Stepwise swaps in a nanobody against a DinB-like protein

The target was a DinB-like domain-containing protein from Chloroflexota, possibly a single domain of it.

Target sequence: MPALYRKSLIVGLNADIPHYRQSTNIYDYFCKSFLLASIIKPHSRIIRRRTMENNTFKKWLLTLLPEIFGATEAEYGYILDNGRAGIFGTIDTLDAAAASAAPKPGAETIASHSGHTLYLMELFAAYSNGENPKADWPGSWKNRSIDQAAWNEMRAKIRATYEDILDFINKREDWNEDVMAASMILLGHCAYHLGEIKQLYSSTAQ

Starting nanobody (both chains numbered sequentially): EVQLVESGGGLVQAGGSLRLSCVASGIDVGTRSLAWYRQPPGNERDWVATIGRRSIFYADSVKGRFTVSRDNAKNTLYLQMNSLEPEDTATYYCWDHRRKIWGQGTLVTVSS

In silico complex, binder last:
Amino acid sequence: MPALYRKSLIVGLNADIPHYRQSTNIYDYFCKSFLLASIIKPHSRIIRRRTMENNTFKKWLLTLLPEIFGATEAEYGYILDNGRAGIFGTIDTLDAAAASAAPKPGAETIASHSGHTLYLMELFAAYSNGENPKADWPGSWKNRSIDQAAWNEMRAKIRATYEDILDFINKREDWNEDVMAASMILLGHCAYHLGEIKQLYSSTAQ
Amino acid sequence: EVQLVESGGGLVQAGGSLRLSCVASGIDVGTRSLAWYRQPPGNERDWVATIGRRSIFYADSVKGRFTVSRDNAKNTLYLQMNSLEPEDTATYYCWDHRRKIWGQGTLVTVSS
């Protein structure tokens, strides 16, 4: 693939958007996107065309997001090559000691990637629910080492927040380009951190 | 609009059992992730259990002794507590994950 094409498609994860790194984070973008979408009243012809487009986009979100989490019964995957062990299939098999194992001193762990992923999911869910929490980017990376009680609670929260997100996506009827972008960014972030978690699993859990 | 009301707390001897109830209004218990937390006297709130649509999680300290369940017809969440120990003494709270809303709590006291 062309190098320019790859750089253009990796939005919001690295240094592809300088403004994202300096002053505005992706979660502020989510908030603005959800608020703006609630104001617009569609016309009847626009409603029919947007309903068709929104249903197609929603269908793919409701197909791909469950695959990333390993909560699909589909015979084949669009994203995962080796079966159905998404986020749940990986983290549900680990105790806190395994989730806290670092491949080298100072490295992030399955626990810290899981906690950061949960933070992303909770912000998306909060904005979907009409809330406007202040983002704390540094705080989302606290849990390199985690005890078993906190690990059990975190996994319960990841599952609960996942269920809320699917419900919000399924019930949302007013989509625009900004909301679609925010939803794609959520999908990309969950897939990215799944990749990190799977690499850590391979290198630390045997 | 969303309200969670706990009941069923009381005084019980060690080894005994209690069943706590959380009656919900403004939400459908069958479609939500709901949790029990407890706050021992003078301490922070501790997570006890979570029940989602397809999953149930327990804190290790209560696993095998406590059972969370729900009755969708009564819109009620339950916590069955068996083999109670003095360390289980706390105010028990129901929690709706989506709205981040607490009930008012019900006190459980386990005497030795």
């Amino acid at each position: 693939m062309p190098a320019l094409y790859r750089k253009s498609l990796i939005v919001g994860l690295n240094a592809d958007i300088p403004h994202y790194r300096q002053s505005t984070n992706i979660y502020d973008y989510f908030c603005k996107s959800f608020l703006l979408a609630s104001i617009i009243k569609p016309h009847s012809r626009i409603i029919r065309r947007r309903t068709m487009e929104n249903n197609t986009f929603k269908k793919w979100l409701l197909t791909l997001l469950p695959e990333i989490f390993g909560a699909t019964e589909a015979e084949y995957g669009y994203i995962l090559d080796n079966g159905r062990a998404g986020i749940f299939g990986t983290i549900d098999t680990l105790d806190a000691a395994a989730a806290s194992a670092a491949p080298k001193p100072g490295a992030e762990t399955i626990a810290s990637h899981s906690g950061h992923t949960l933070y992303l999911m909770e912000l998306f869910a909060a904005y979907s629910n009409g809330e406007n929490p202040k983002a704390d980017w540094p705080g989302s990376w606290k849990n390199r080492s985690i005890d078993q009680a906190a690990w059990n609670e975190m996994r319960a929260k990841i599952r609960a927040t996942y269920e809320d997100i699917l419900d919000f996506i399924n019930k949302r009827e007013d989509w625009n380009e900004d909301v679609m972008a925010a939803s794609m960014i959520l999908l990309g972030h969950c897939a990215y951190h799944l990749g990190e978690i799977k690499q850590l699993y391979s290198s630390t859990a045997q | 609009e969303v309200q969670l009301v706990e009941s069923g707390g009381g005084l019980v001897q060690a080894g005994g059992s209690l069943r706590l109830s959380c009656v919900a209004s403004g939400i459908d218990v069958g479609t939500r992730s709901l949790a029990w937390y407890r706050q021992p006297p003078g301490n922070e709130r501790d997570w006890v259990a979570t029940i989602g649509r397809r999953s149930i999680f327990y804190a290790d300290s209560v696993k095998g002794r406590f059972t969370v369940s729900r009755d969708n017809a009564k819109n009620t969440l339950y916590l069955q507590m068996n083999s109670l120990e003095p360390e289980d003494t706390a105010t028990y709270y129901c929690w709706d994950h989506r709205r981040k809303i607490w009930g008012q709590g019900t006190l459980v006291t386990v005497s030795s």

All structures, and every judgment of whether a swap raised, lowered or preserved binding, were computed rather than measured.

Step 1. Evaluated the Gly52→Phe variant; predicted verdict: detrimental. In CDR2 of the binder, Gly52 had only grazed the target's Glu163. With phenylalanine there, no reliable binding pose emerged, which suggested too little room for a large ring. The starting sequence remained the working design.

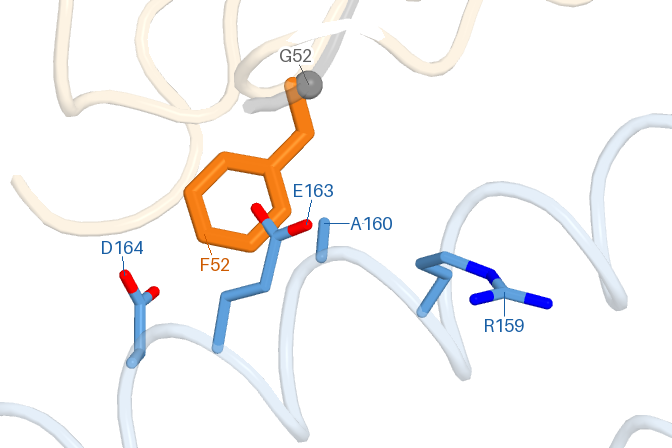
Gly52→Phe laid onto the earlier pose near target Arg159, Ala160, Glu163 and Asp164, with the old residue gray, the new one orange and the target's residues blue. Here and below, any dashes link polar atoms that lie close in one sampled model; the text follows the consensus of the predictions, so the two can differ.

Step 2. Introduced together, Ser33→Gly and Arg98→Leu impaired predicted binding and were dropped. Ser33 in CDR1 had rested on target Ala160 and hydrogen-bonded to target Glu163. Arg98 in CDR3 had lain against the target's Asp164, Asp167 and Phe168, forming salt bridges with both aspartates. The pair removed a hydroxyl and a positive charge facing acidic residues, and the complex could not be modelled with confidence. Either loss could have been responsible.

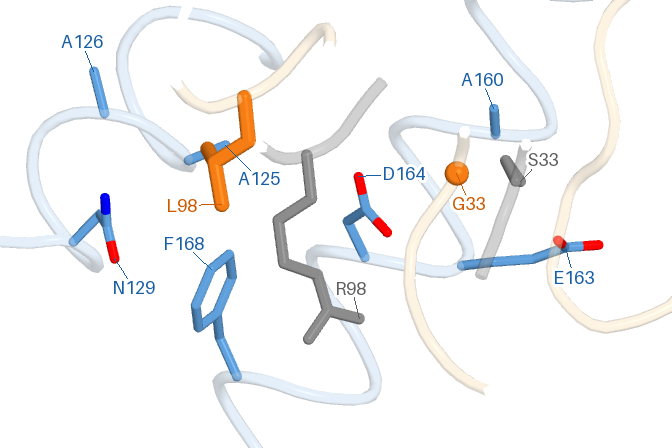
Ser33→Gly and Arg98→Leu, with target residues including Ala160, Glu163, Asp164 and Phe168.

Step 3. The predicted affinity of the Arg98→His variant came out behind that of the working design. Again there was no dependable pose. Histidine is shorter than arginine and mostly neutral, so it probably could not replace the salt bridges to target Asp164 and Asp167. Arg98 stayed.

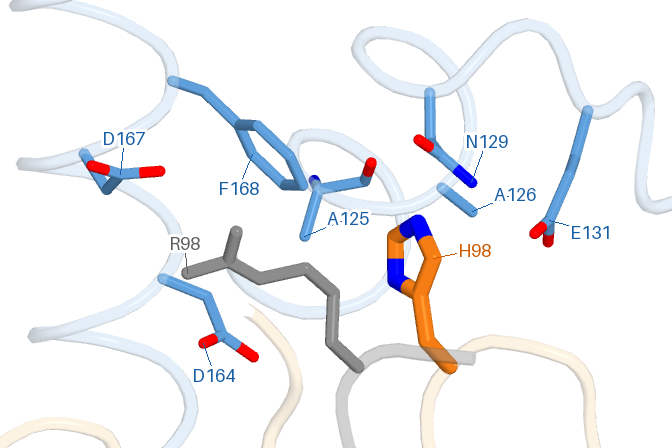
Arg98→His, with target residues including Asp164, Asp167 and Phe168.

Step 4. The combination of Gly52→Ala and Phe57→Tyr outperformed the working design in the prediction. Both sites lay in CDR2. Ala52 packed against target Arg159, while Tyr57 kept the ring's contacts with target Arg155, Ala156 and Arg159 and added a hydrogen bond to Arg159. The binder's Ser55 also gained a hydrogen bond to that arginine, and its Trp47 reached target Ala156. A closer fit around Arg159 plausibly helped, though neither swap could be credited separately. Both were carried forward.

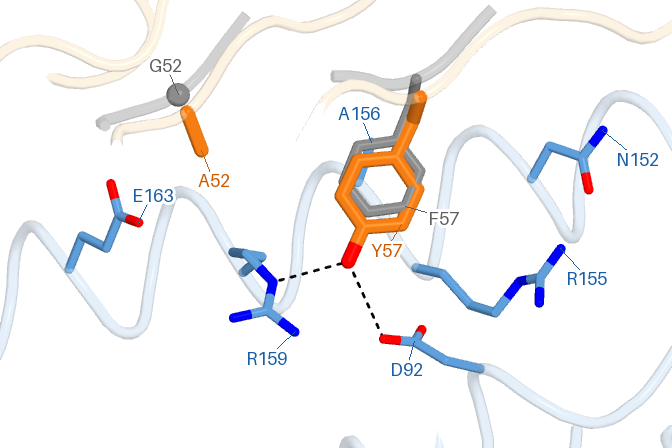
Gly52→Ala and Phe57→Tyr, with target residues including Arg155, Ala156, Arg159 and Glu163.

Step 5. The variant with Ser33→Ile and Ala59→Asn was predicted to bind worse. Ile33 touched target Ala160 and Asp164 but could not keep serine's hydrogen bond to Glu163. In CDR2, position 59 traded a marginal contact with target Asn152 for one with Ala149. The pose shifted: the binder's Thr50 left target Ala156, Ala52 moved from target Arg159 to Ala160, and Arg53 slid from target Glu163 to Asp167, near the like-charged Lys171. The bulkier isoleucine may have forced this move, but it was not tested alone. Neither swap was kept.

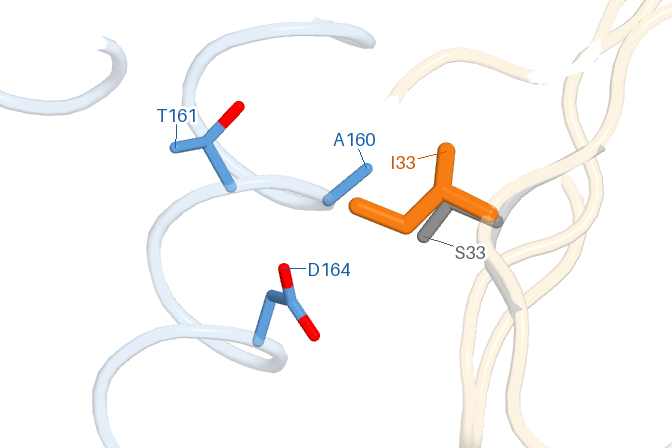
Ser33→Ile near target Ala160, Thr161 and Asp164, with the old binder laid onto the new pose.

Step 6. Predicted affinity after Thr31→Glu and Arg99→Lys turned out much higher, and both entered the working design. Position 31 in CDR1 went from no stable contact to a faint one with target Lys171. Position 99 in CDR3 brushed target Asn129 both before and after. Glutamate near a lysine could offer some attraction, but these small changes did not explain so large a gain or show which swap supplied it.

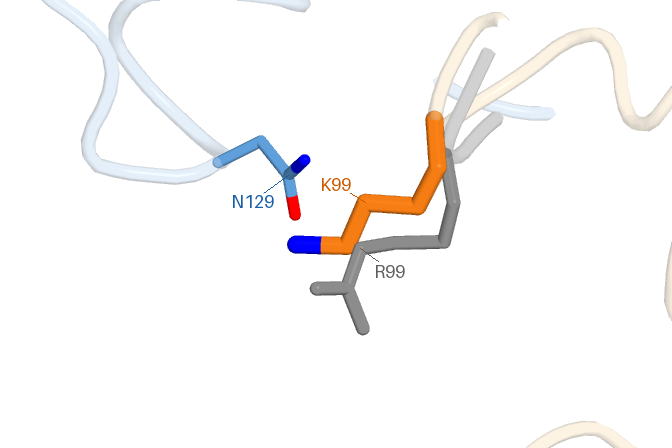
Arg99→Lys beside target Asn129.

Step 7. Evaluated the Arg54→Glu variant; predicted verdict: beneficial. This CDR2 residue made only glancing contact with target Glu163 in either form. Its binder neighbor Arg53, however, gained a salt bridge to Glu163 and a hydrogen bond to that residue's backbone, and the backbone of binder Tyr58 bonded to target Asn152. The effect appeared indirect, perhaps because removing an adjacent positive charge let the loop settle differently. Glu54 was carried forward.

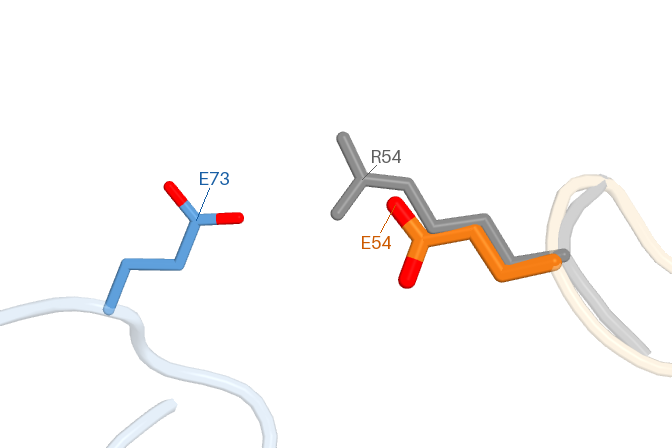
Arg54→Glu, shown with target Glu73.

Step 8. In this binder, Arg98→Lys severely impaired predicted binding. Lysine packed against target Asp164 and Phe168 and kept the salt bridge to Asp167, but lost the one to Asp164 and was still close to target Lys171. The binder's Arg53 also lost its newly gained bonds to Glu163. Positive charge alone was evidently insufficient; arginine's broad guanidinium group seemed better suited to spanning two aspartates. Arg98 was retained.

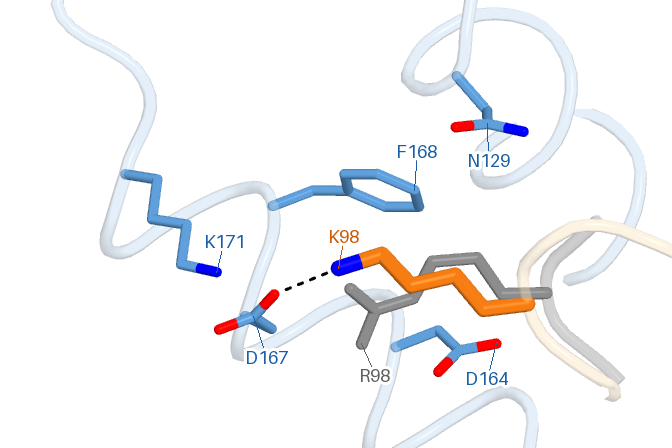
Arg98→Lys, with target residues including Asp164, Asp167, Phe168 and Lys171.

Step 9. With Arg53→Ser and Tyr57→Gly, modelled affinity fell far behind the working design, and the pair was discarded. Arg53 had formed salt bridges with target Glu163 and Asp167. Tyr57 had covered target Arg155, Ala156 and Arg159, hydrogen-bonding to Arg159 and by now also to Asp92. Removing both large CDR2 side chains left no credible pose, and their separate effects could not be read from this variant.

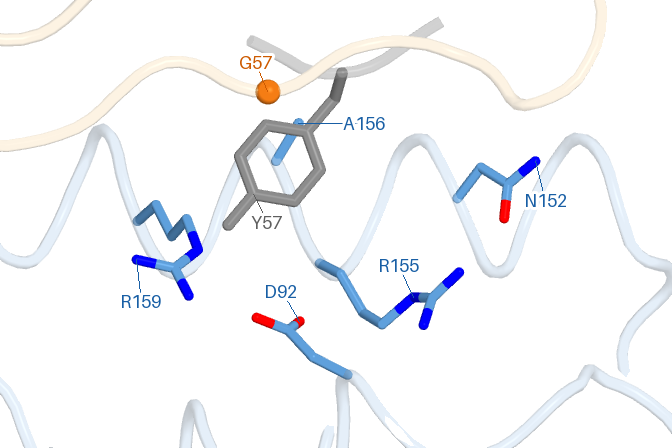
Tyr57→Gly, with target Asp92, Asn152, Arg155, Ala156 and Arg159.

Step 10. Tyr57→Gly on its own underperformed the working design by a wide predicted margin. Glycine made no lasting contact with the target. The binder's Thr50 also came off target Ala156, and Arg53 lost its salt bridge and one hydrogen bond to Glu163. Losing the ring was thus enough for a large setback, probably because it both covered the target helix and supported the rest of CDR2. Tyr57 stayed.

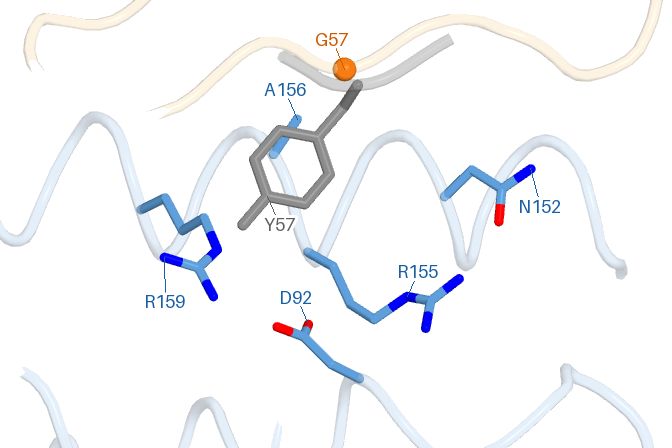
Tyr57→Gly as a single swap, near target Asp92, Arg155, Ala156 and Arg159.

Step 11. The variant with Arg53→Lys and Tyr57→Phe was predicted to bind about equally well. Phe57 preserved the packing on target Arg155, Ala156 and Arg159 without tyrosine's hydrogen bonds. Lys53 lay against target Glu163 and kept the hydrogen bond from its own backbone, but formed neither salt bridge. Read with step 10, this suggested that the ring mattered more than its hydroxyl, and that the salt bridges at 53 were dispensable here. The working design was unchanged.

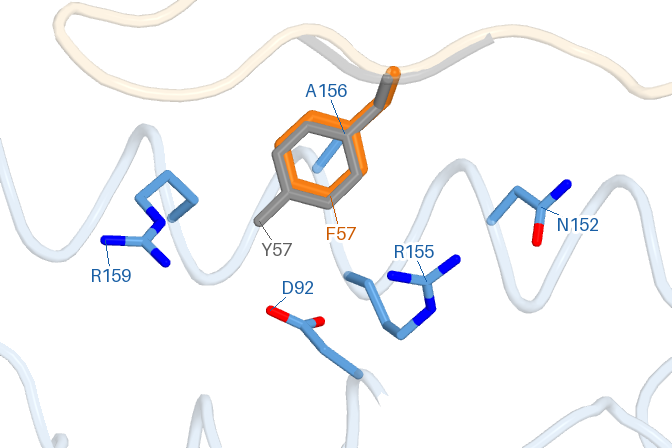
Tyr57→Phe, with target Asp92, Asn152, Arg155, Ala156 and Arg159.

Step 12. Computed affinity following Arg53→Tyr and His97→Ser turned out much lower, with no trustworthy pose. His97 in CDR3 had packed against target Lys157 and Ala160 and hydrogen-bonded to Thr161. Serine was probably too short to do the same, while tyrosine put a neutral ring where a flexible cation had faced target Glu163 and Asp167. The blame could not be divided, and both swaps were dropped.

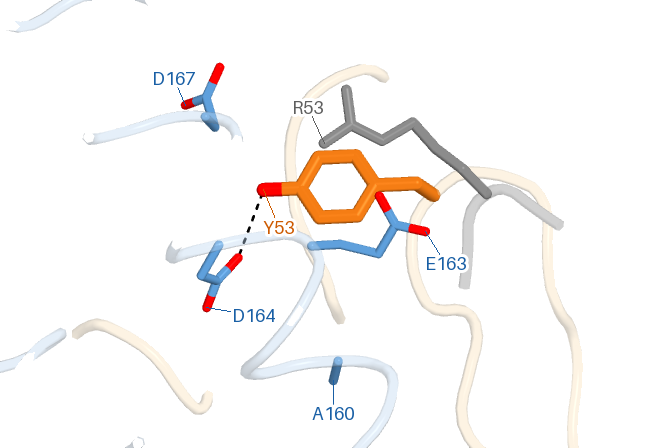
Arg53→Tyr, with target Ala160, Glu163, Asp164 and Asp167.

Step 13. Evaluated the variant with Ser33→Asp and His97→Phe; predicted verdict: strongly detrimental. No convincing complex was obtained. Aspartate would have brought a negative charge close to target Glu163 and Asp164, and phenylalanine lacked the ring nitrogens needed to bond to target Thr161. Either or both may have mattered, and neither was kept.

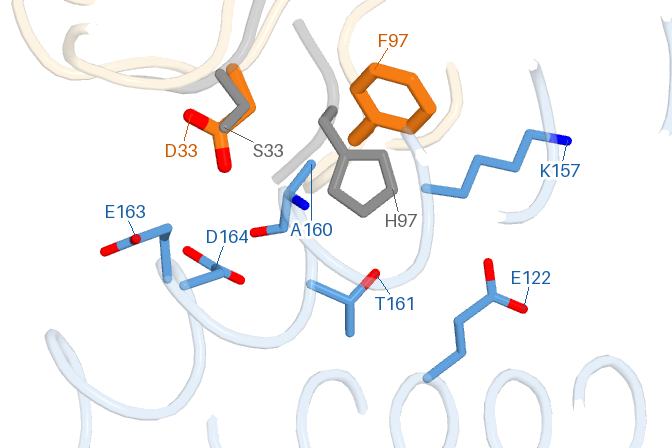
Ser33→Asp and His97→Phe, with target residues including Lys157, Ala160, Thr161, Glu163 and Asp164.

Step 14. Introduced alone, Ser33→Met greatly impaired predicted binding and left the pose unresolved. A long nonpolar side chain replaced the small one that had fitted against target Ala160 and bonded to Glu163. Together with the glycine, isoleucine and aspartate variants, this pointed to a tight site suited to a small, neutral hydrogen-bond donor. Ser33 stayed.

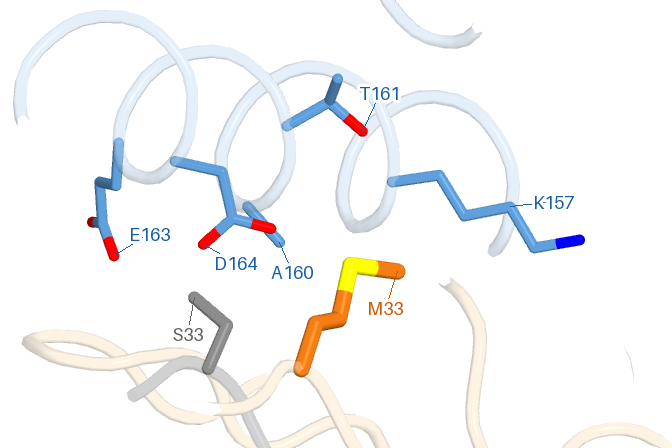
Ser33→Met, with target Lys157, Ala160, Thr161, Glu163 and Asp164.

Step 15. The predicted affinity of the Tyr58→Ile variant came out about even with the working design. Tyr58 in CDR2 had bonded to target Asn152 only through its backbone, and Ile58 made no persistent contact. The binder's Arg53 again lost its salt bridge and one hydrogen bond to target Glu163, so these interactions appeared to count for little by themselves. The swap was not adopted.

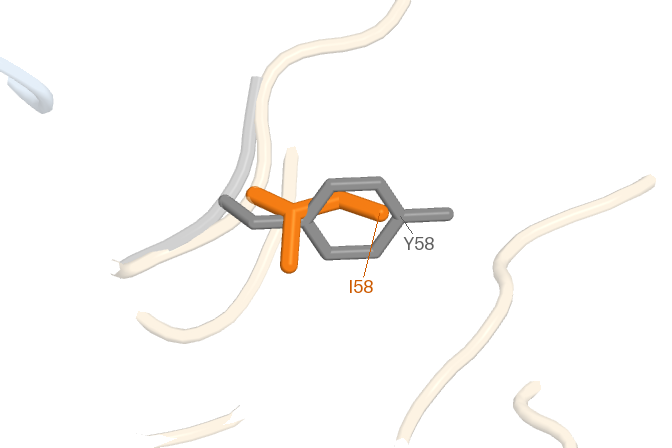
Tyr58→Ile, with no target residue near enough to be drawn.

The best design overall was the one reached in step 7, carrying Thr31→Glu, Gly52→Ala, Arg54→Glu, Phe57→Tyr and Arg99→Lys. It was predicted to bind far better than the start, with a confidently modelled interface.

Final sequence: EVQLVESGGGLVQAGGSLRLSCVASGIDVGERSLAWYRQPPGNERDWVATIARESIYYADSVKGRFTVSRDNAKNTLYLQMNSLEPEDTATYYCWDHRKKIWGQGTLVTVSS

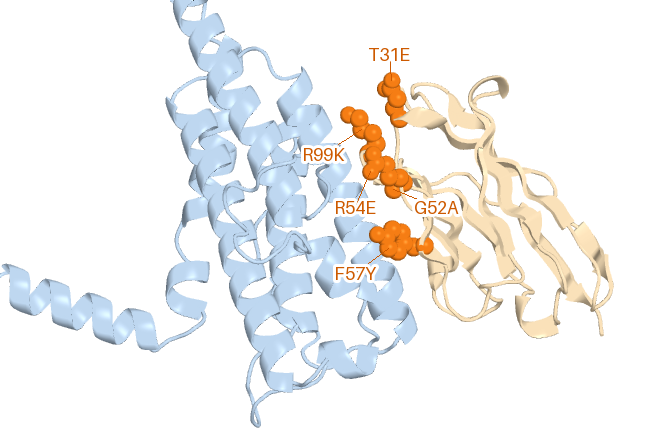
The whole final complex, with the target pale blue, the binder pale orange and the side chains that differ from the start as orange spheres.

The predictions favored a binder lying along the target's helical surface from Asn152 to Asp167. The clearest preferences, each backed by a single swap, were for arginine at binder position 98 to span target Asp164 and Asp167, an aromatic ring at 57 over target Arg155, Ala156 and Arg159, and a small serine at 33 against target Ala160 and Glu163. Histidine at 97, bonded to target Thr161, and arginine or lysine at 53, facing target Glu163, also appeared suitable, though these were only varied in pairs. The binder's Tyr37, Trp47, Thr50 and Asp60 held the end around target Asn152, Glu153 and Ala156, and its Ser55 bonded to target Arg159; none of these was varied.

At the binder's edges, the predictions favored Glu54 and the Glu31 and Lys99 pair, despite their scant direct contact. They weighed against bulk at 33 or 52, removal of the ring at 57, and replacement of Arg98, even by lysine.